# Mutations in a nanobody designed against a phage tail assembly protein

The target was a phage tail assembly protein from Hydrogenovibrio, possibly a single domain of it. Its binding site combined a strand, the flanking loops and a helical surface bearing acidic and hydrophobic side chains. The binder was a 126-residue nanobody (VHH). All structures and outcomes were computed, so experiments might show different effects on binding.

Target sequence: MDGATELKELKYRRPLANDLIAMDEHEGHMNRTKVMICQLTDLPPDVIGSMDGKDFLDFGEILQGFLA

Starting nanobody: QVQLVESGGGLVQPGGSLRLSCAASGSIFSSIDMGWYRQAPGKQRELVAHITSGGSTNYADSVKGRFTISRDNAKNTVYLQMNSLKPEDTAVYYCNEAELGRLSSGRRLLLTLDSWGQGTQVTVSS

Predicted structure:
């Protein structure tokens, strides 16, 4: 039967300072964006790496909005 | 910094009702979207009801017609009126931010605060 909830979203949290500091270990804007999304969603890199490219860029823009 | 305190849970028979309250500290309550989540043993925490800062509501299919979310911005409080309770509603209930977003493909995002309250236990048992 169809007991599945229809509110399945990609869940994430706001970045903390330690999330930003961790980016110092990585180079490249797109690579840093991928690492940040992994940290905030708690999803593996393969899952994030298989995202639709425009979705990935959109999510990156949203994350940049938390920063000055 | 927002602190969240849930209350109003308890033991109730099937068909009964409970009203949950969520007290939020901080001045930003009226500007954020809020939701009620529940977590049954062995399951992931799930969003069951959502209310925008402007008062628009949405519900999971499993609770639609039985649960009503509301907010009182003057009191920094979110409520969940739960009617016609069933054993499958048994869970710890939490409130948190619930900002829904949408990516270009239509994929939805859910932003929550990183910290959660202790929740309030709802047990529906005969």
């Amino acid at each position: 039967m169809d007991g599945a909830t229809e509110l399945k979203e990609l869940k994430y949290r706001r970045p903390l300072a330690n999330d930003l500091i961790a980016m110092d270990e990585h180079e490249g804007h797109m690579n840093r964006t991928k690492v940040m999304i992994c940290q905030l969603t708690d999803l593996p890199p393969d899952v994030i790496g298989s995202m639709d490219g425009k979705d990935f860029l959109d999510f990156g823009e949203i994350l940049q909005g938390f920063l000055a | 910094q927002v602190q969240l305190v849930e209350s109003g849970g308890g033991l109730v028979q099937p068909g009964g009702s409970l009203r949950l309250s969520c007290a939020a500290s901080g001045s930003i309550f009226s500007s954020i979207d809020m939701g009620w989540y529940r977590q049954a043993p062995g399951k992931q925490r799930e969003l069951v009801a959502h209310i925008t800062s402007g008062g628009s509501t949405n519900y999971a299919d499993s609770v639609k017609g039985r649960f009503t979310i509301s907010r009182d911005n003057a009191k920094n409080t979110v409520y969940l009126q739960m009617n016609s309770l069933k054993p499958e509603d048994t869970a710890v209930y939490y409130c948190n931010e619930a900002e829904l977003g949408r990516l270009s493909s239509g994929r939805r995002l859910l932003l929550t605060l990183d910290s959660w309250g202790q929740g309030t236990q709802v047990t529906v048992s005969s």

Numbering runs sequentially along each chain and follows no antibody scheme. The starting nanobody engaged the site mainly through its CDR3 loop, which paired backbone to backbone with the target strand at Leu10 and Tyr12 and reached the helical surface around Asp55, Asp58 and Phe59. Each step introduced two binder mutations into the baseline, the best design up to that point. Mutated positions lay in CDR3 unless otherwise stated.

## Step 1

Lysine in place of Ser105 and phenylalanine in place of Arg107 likely made a far poorer binder than the baseline. Ser105 had hydrogen-bonded to the target's Asp55 through both backbone and side chain, while Arg107 only grazed target Leu10 and Asp55. The variant could not be placed reliably. Although lysine complements aspartate in charge, it may have been too long to reproduce serine's close hydrogen bond.

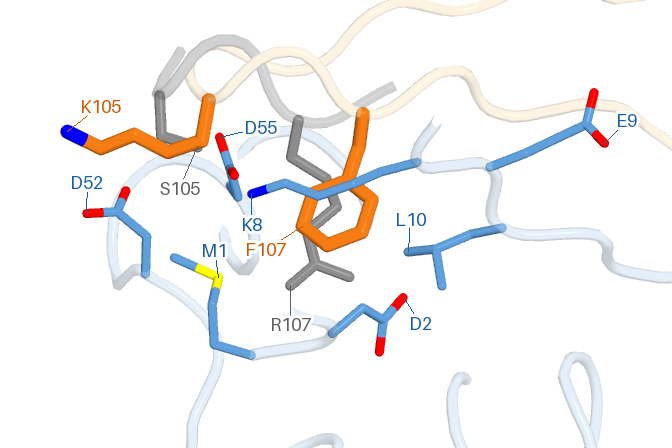
Binder Lys105 and Phe107 with target Lys8, Glu9, Leu10 and Asp55; old side chains are gray, new ones orange and target residues blue. Throughout, dashed lines are the polar contacts of just the one model drawn; a bond that most other predictions lack is treated as absent in the text.

## Step 2

With aspartate in place of both Asn58 (CDR2) and Leu111, predicted binding was greatly reduced. Asn58 had scarcely reached the target's Leu7, whereas Leu111 had packed against target Tyr12, Arg13, Arg14 and Phe66. No dependable complex emerged. A short, charged side chain probably suited the aromatic rings poorly, despite the arginines nearby.

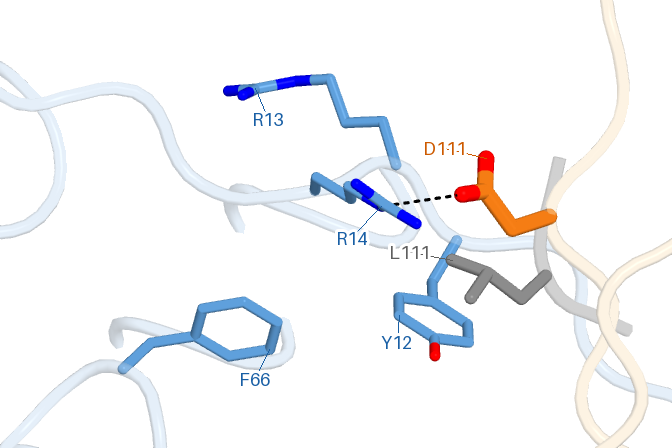
Binder Asp111 with target Tyr12, Arg13, Arg14 and Phe66.

## Step 3

For tyrosine in place of Leu100 and glutamine in place of Leu111, computed binding was lower. Position 100 stayed marginal to the target's Glu9. Gln111 still packed on target Tyr12 and Arg14 and hydrogen-bonded to the latter, but lost Arg13 and Phe66. Elsewhere, binder Arg107 and Arg108 gained contact with target Lys8, and binder Thr112 with target Lys11. These gains apparently did not make up for the lost packing.

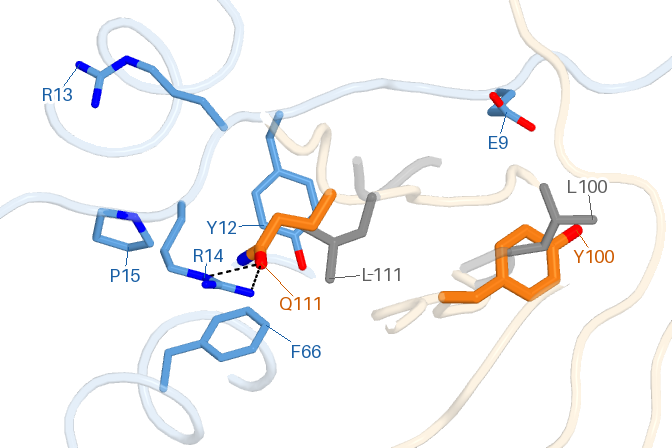
Binder Tyr100 and Gln111 with target Glu9, Tyr12, Arg14 and Phe66.

## Step 4

The variant with aspartate in place of Ser105 and tyrosine in place of Arg108 was predicted to bind far worse than the baseline. Its position on the target was uncertain. Aspartate would have set a negative charge beside the target's Asp55, where serine had hydrogen-bonded. Arg108 had paired with the backbone of target Leu10 and packed on Glu9, whose charge tyrosine could not complement.

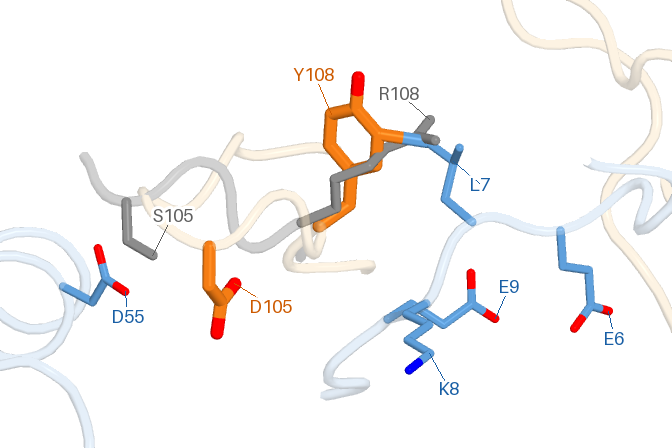
Binder Asp105 and Tyr108 with target Lys8, Glu9 and Asp55.

## Step 5

In the model, aspartate in place of Leu100 and threonine in place of Ser104 appeared to leave the nanobody much worse at binding. No credible arrangement was found. Ser104 had packed on the target's Lys54 and hydrogen-bonded to Asp55 and Asp58. Threonine's branching might have disturbed that backbone geometry, or Asp100 might have been repelled by target Glu9, which leucine had only brushed.

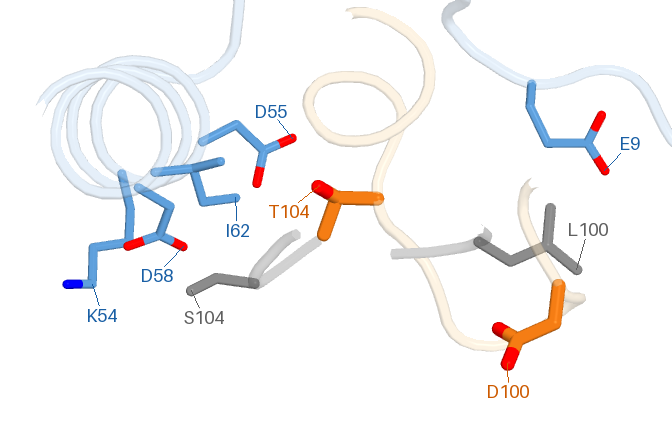
Binder Asp100 and Thr104, overlaid on the earlier pose, with target Glu9, Lys54, Asp55 and Asp58.

## Step 6

With phenylalanine in place of both Glu99 and Leu111, the modelled interaction was greatly weakened. The binding mode was unresolved. Glu99 had made slight contact with the target's Arg14, so its replacement removed a complementary charge. At position 111, a rigid ring may have fitted less well than leucine against target Tyr12 and Phe66.

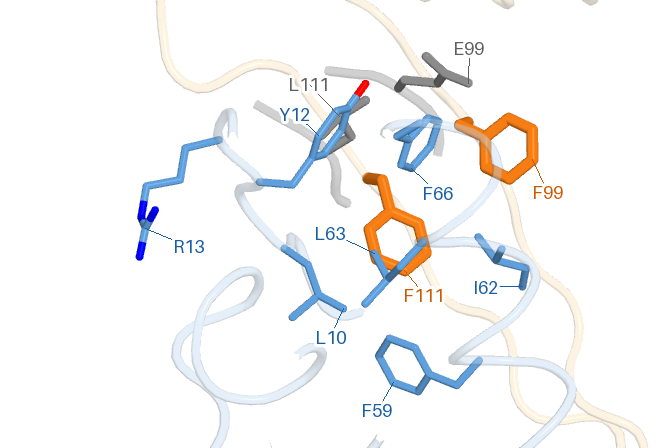
Binder Phe99 and Phe111 with target Tyr12, Arg13, Phe59 and Phe66.

## Step 7

Alanine in place of Leu111 and proline in place of Thr112 gave a binder expected to be far poorer than the baseline. The model settled on no clear complex. Alanine removed most of the side chain that had packed against the target. Proline lacks a backbone amide hydrogen and may have broken the strand pairing between Thr112 and target Tyr12.

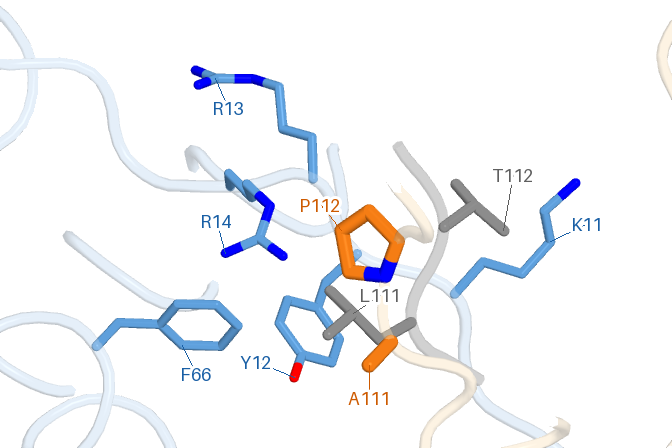
Binder Ala111 and Pro112 with target Lys11, Tyr12, Arg14 and Phe66.

## Step 8

After tyrosine was put in place of Glu97 and arginine in place of Leu100, predicted binding fell sharply. The new contacts could not be assigned with confidence. Glu97 had formed a salt bridge with the target's Arg14, which neutral tyrosine could not maintain. That loss was a plausible cause, although an effect of Arg100, at the margin near target Glu9, could not be excluded.

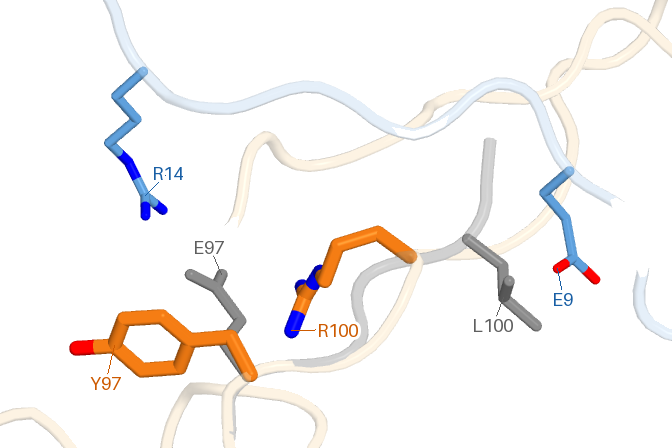
Binder Tyr97 and Arg100, overlaid on the earlier pose, with target Glu9 and Arg14.

## Step 9

For tyrosine in place of Leu109 and isoleucine in place of Asp114, modelled binding was lower. Tyr109 kept leucine's packing on the target's Leu10, Tyr12 and Phe59 and also reached Ile62. Ile114 retained target Arg13 and added Leu16. Binder Arg107 gained a salt bridge to target Asp55, and both it and Arg108 engaged target Lys8. These added contacts did not explain the decline.

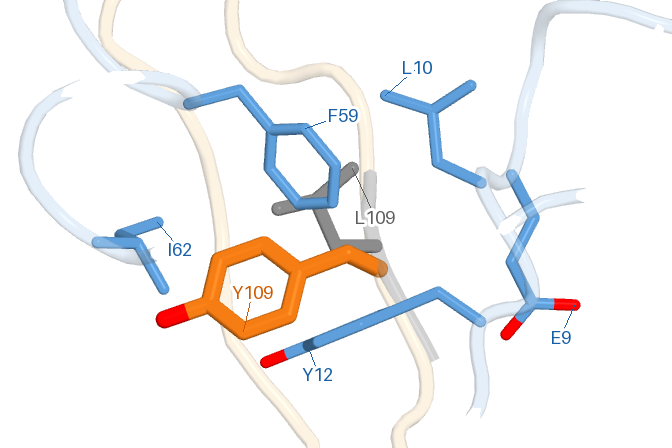
Binder Tyr109 with target Leu10, Tyr12, Phe59 and Ile62.

## Step 10

The variant with alanine in place of Ser104 and tyrosine in place of Asp114 was predicted to bind better than the baseline. Ala104 lost serine's side-chain hydrogen bond to the target's Asp58 but kept the backbone bonds to Asp55 and Asp58 and the packing on Lys54, suggesting that the hydroxyl was dispensable. Tyr114 packed on target Arg14 and Leu16, whereas aspartate had rested on Arg13.

New hydrogen bonds also linked binder Arg107, Arg108 and Thr112 to the target backbone at Leu7, Lys8 and Arg14, respectively. The longer strand pairing may have helped, but neither mutation could be credited alone. Both were carried into the new baseline.

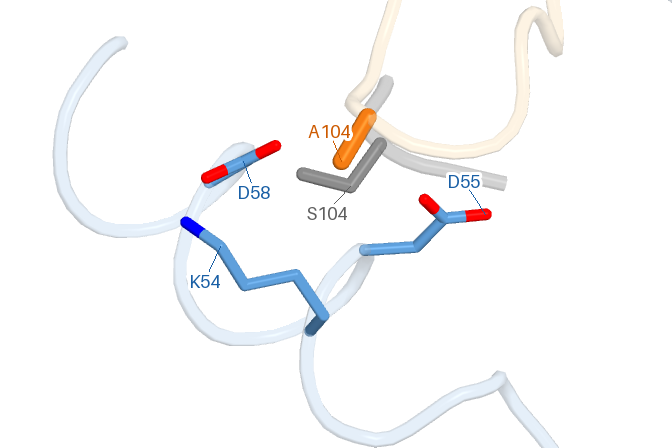
Binder Ala104 with target Lys54, Asp55 and Asp58.

## Step 11

Valine in place of Ile32 (CDR1) and isoleucine in place of Leu111 appeared, in the model, to leave binding much worse. No reliable placement resulted. Ile32 had only skimmed the target's Arg14. Isoleucine preserved the size and hydrophobicity of Leu111 but branches nearer the backbone, so shape may have mattered against target Tyr12 and its neighbours.

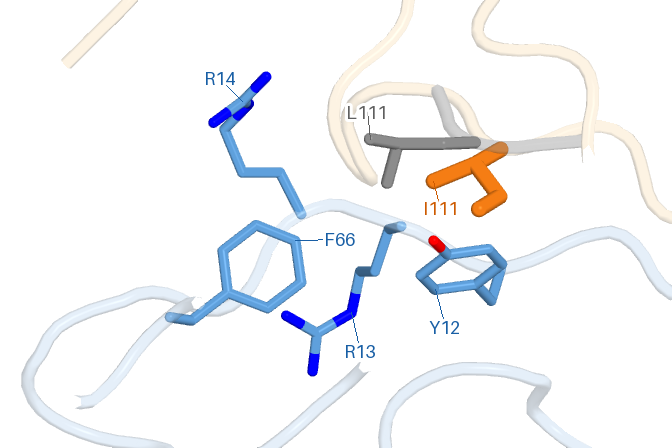
Binder Ile111, overlaid on the earlier pose, with target Tyr12, Arg13, Arg14 and Phe66.

## Step 12

With methionine in place of Ile28 (CDR1) and isoleucine in place of Leu103, the computed interaction was severely weakened. The complex was poorly defined. Ile28 had been peripheral to the target's Arg14, whereas Leu103 had packed on the helix at target Asp55, Asp58 and Phe59. Altered branching at this closer contact was the likelier explanation.

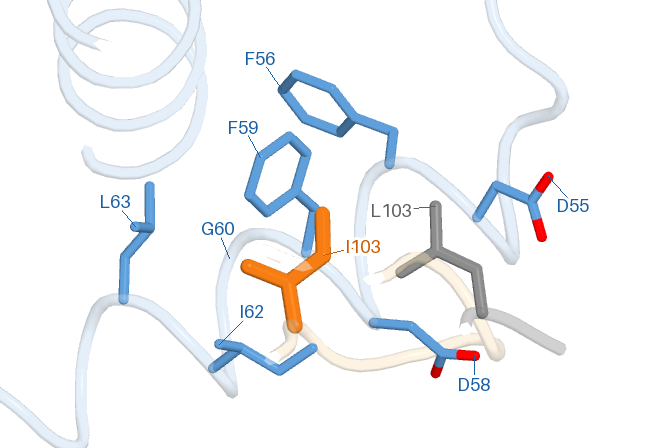
Binder Ile103, overlaid on the earlier pose, with target Asp55, Asp58, Phe59 and Ile62.

## Step 13

Glycine in place of Ser105 and tyrosine in place of Leu109 likely produced a far poorer binder than the baseline. The model gave no trustworthy orientation. Glycine removed the hydroxyl that had bonded to the target's Asp55 and may have loosened the loop. Tyr109 had been accommodated against target Leu10, Tyr12 and Phe59 in step 9, which cast suspicion on glycine, although the baseline had since changed.

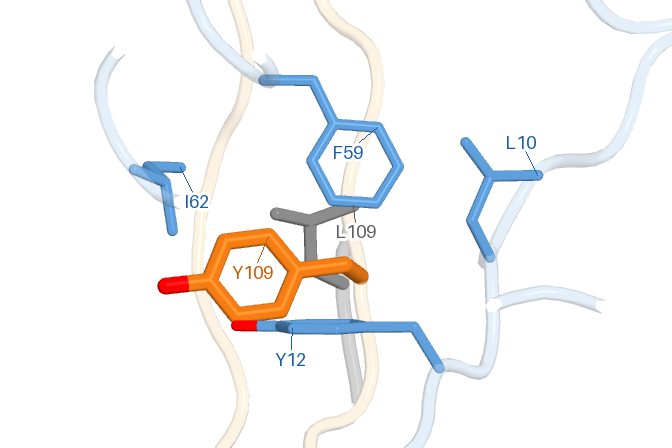
Binder Tyr109, overlaid on the earlier pose, with target Leu10, Tyr12, Phe59 and Ile62.

## Step 14

With tryptophan in place of Ala104 and glycine in place of Tyr114, predicted binding was enhanced. Trp104 kept the backbone hydrogen bonds to the target's Asp55 and Asp58 and the packing on Lys54, and additionally reached Asp52. Gly114 gave up tyrosine's packing on target Arg14 and Leu16 and only brushed Arg13. The broad indole ring may have covered the helix edge more fully, but glycine's added flexibility could also have contributed. This variant became the baseline.

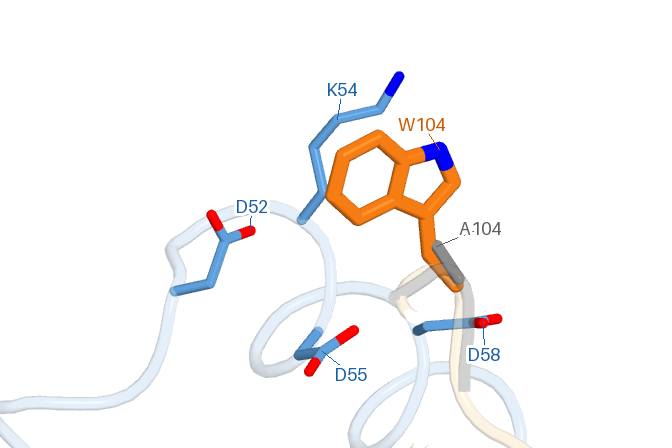
Binder Trp104 with target Asp52, Lys54, Asp55 and Asp58.

## Step 15

For lysine in place of Arg107 and methionine in place of Leu110, expected binding was much lower. No convincing complex formed in the model. Arg107 had by then packed on the target's Glu6, Leu7 and Leu10 and hydrogen-bonded to the Leu7 backbone. Leu110 had packed on target Glu9 and Lys11 while pairing with Leu10 and Tyr12. Both mutations were conservative, suggesting that arginine's flat guanidinium group, leucine's shape, or both mattered.

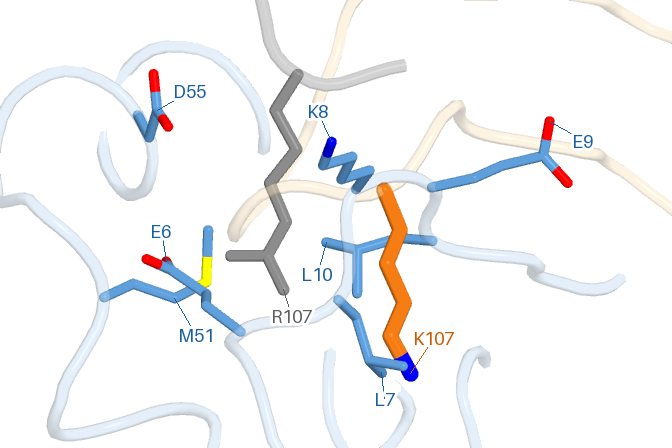
Binder Lys107, overlaid on the earlier pose, with target Glu6, Leu7, Leu10 and Asp55.

## Step 16

The variant with lysine in place of Trp104 and tyrosine in place of Leu111 was predicted to bind far worse than the baseline. Its interface remained undetermined. Lysine replaced the ring that had packed on the target's Asp52 and Lys54, and may have been repelled by the latter. Tyrosine, like phenylalanine earlier, may have been too bulky where Leu111 met target Tyr12, Arg13 and Arg14.

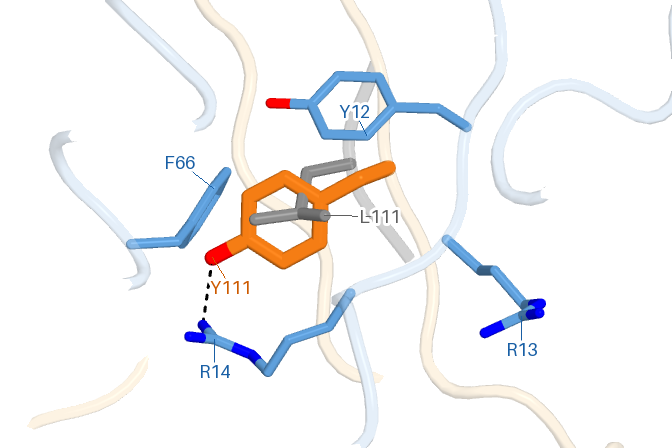
Binder Tyr111 with target Tyr12, Arg13, Arg14 and Phe66.

## Step 17

In the model, histidine in place of Ser105 and glutamine in place of Leu113 appeared to leave the nanobody much worse at binding. It could not be positioned with any certainty. Leu113 had made only glancing contact with the target's Arg13 and Arg14. Histidine can donate a hydrogen bond, but its ring probably could not mimic serine beside target Asp55.

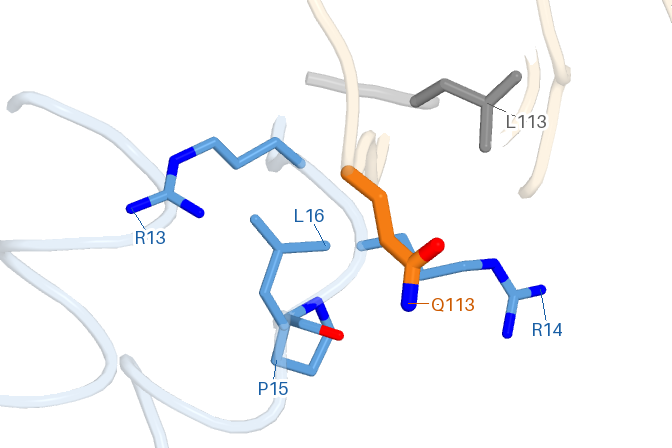
Binder Gln113, overlaid on the earlier pose, with target Arg13, Arg14, Pro15 and Leu16.

## Step 18

With tyrosine in place of Arg107 and lysine in place of Leu109, the predicted interaction was greatly weakened. No well-supported arrangement was obtained. Tyrosine removed the arginine that had lain against the target's Glu6 and bonded to the Leu7 backbone. Lysine brought a charge to the hydrophobic patch of target Leu10, Tyr12 and Phe59, where burying it would probably have been costly.

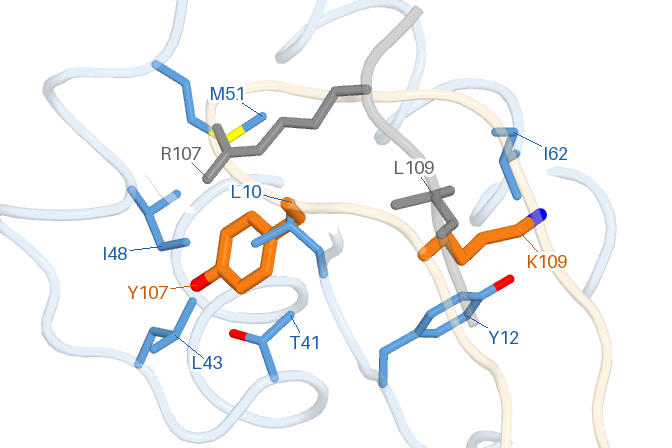
Binder Tyr107 and Lys109, overlaid on the earlier pose, with target Leu10, Tyr12, Met51 and Ile62.

## Step 19

Glutamine in place of Leu103 and phenylalanine in place of Leu113 gave a binder expected to be far poorer than the baseline. The modelled placement was again doubtful. A polar amide may have replaced leucine poorly against the target's Phe59 and the adjoining Asp55 and Asp58. Leu113 had scarcely met target Arg13 and Arg14, though an effect on the loop's own conformation remained possible.

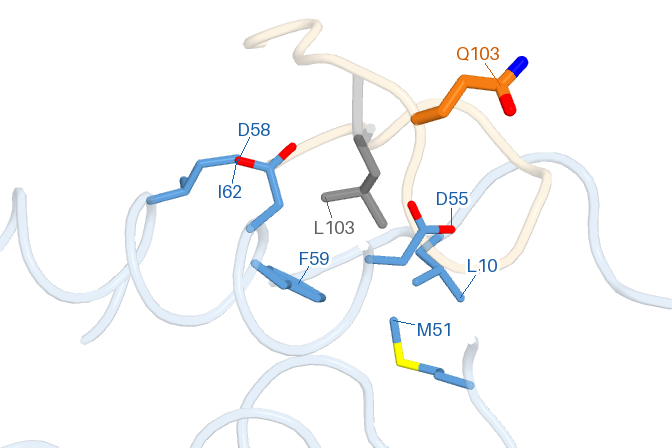
Binder Gln103, overlaid on the earlier pose, with target Asp55, Asp58, Phe59 and Ile62.

## Final design and the preferences of the site

The best design came from step 14 and differed from the start by tryptophan in place of Ser104 and glycine in place of Asp114. It was predicted to bind far better than the starting nanobody, with a confidently modelled interface.

Final nanobody: QVQLVESGGGLVQPGGSLRLSCAASGSIFSSIDMGWYRQAPGKQRELVAHITSGGSTNYADSVKGRFTISRDNAKNTVYLQMNSLKPEDTAVYYCNEAELGRLWSGRRLLLTLGSWGQGTQVTVSS

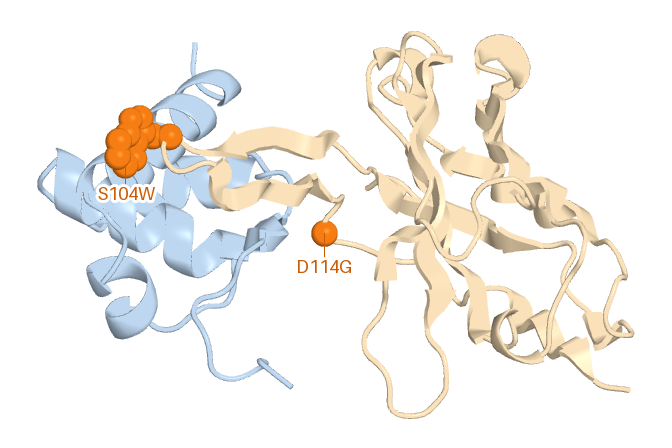
The final complex, with the target in pale blue, the binder in pale orange and the side chains that differ from the start as orange spheres.

The predictions favored a CDR3 that paired with the target strand, using the backbones of binder Arg108, Leu110 and Thr112 to bond to target Lys8, Leu10, Tyr12 and Arg14. The framework backbone at binder Arg45 added a hydrogen bond to target Lys11. Leucine was preferred at binder positions 103, 109 and 111, against the hydrophobic surface around target Leu10, Tyr12 and Phe59. Salt bridges joined binder Glu97 to target Arg14 and binder Arg108 to target Glu9, while binder Arg107 lay against target Glu6 and Leu7.

At the target's acidic helix, the predictions favored a small hydroxyl at binder position 105 and backbone hydrogen bonds from position 104. Tryptophan at 104 and glycine at 114 formed the best pair tested, so a large side chain at 114 appeared unnecessary.

Because mutations came in pairs, individual blame remained an inference. The predictions nevertheless argued against replacing Ser105, placing proline in the paired strand, removing the complementary charges, or changing the interface leucines to charged, polar, aromatic or differently branched residues. Additional contacts alone did not ensure better predicted binding.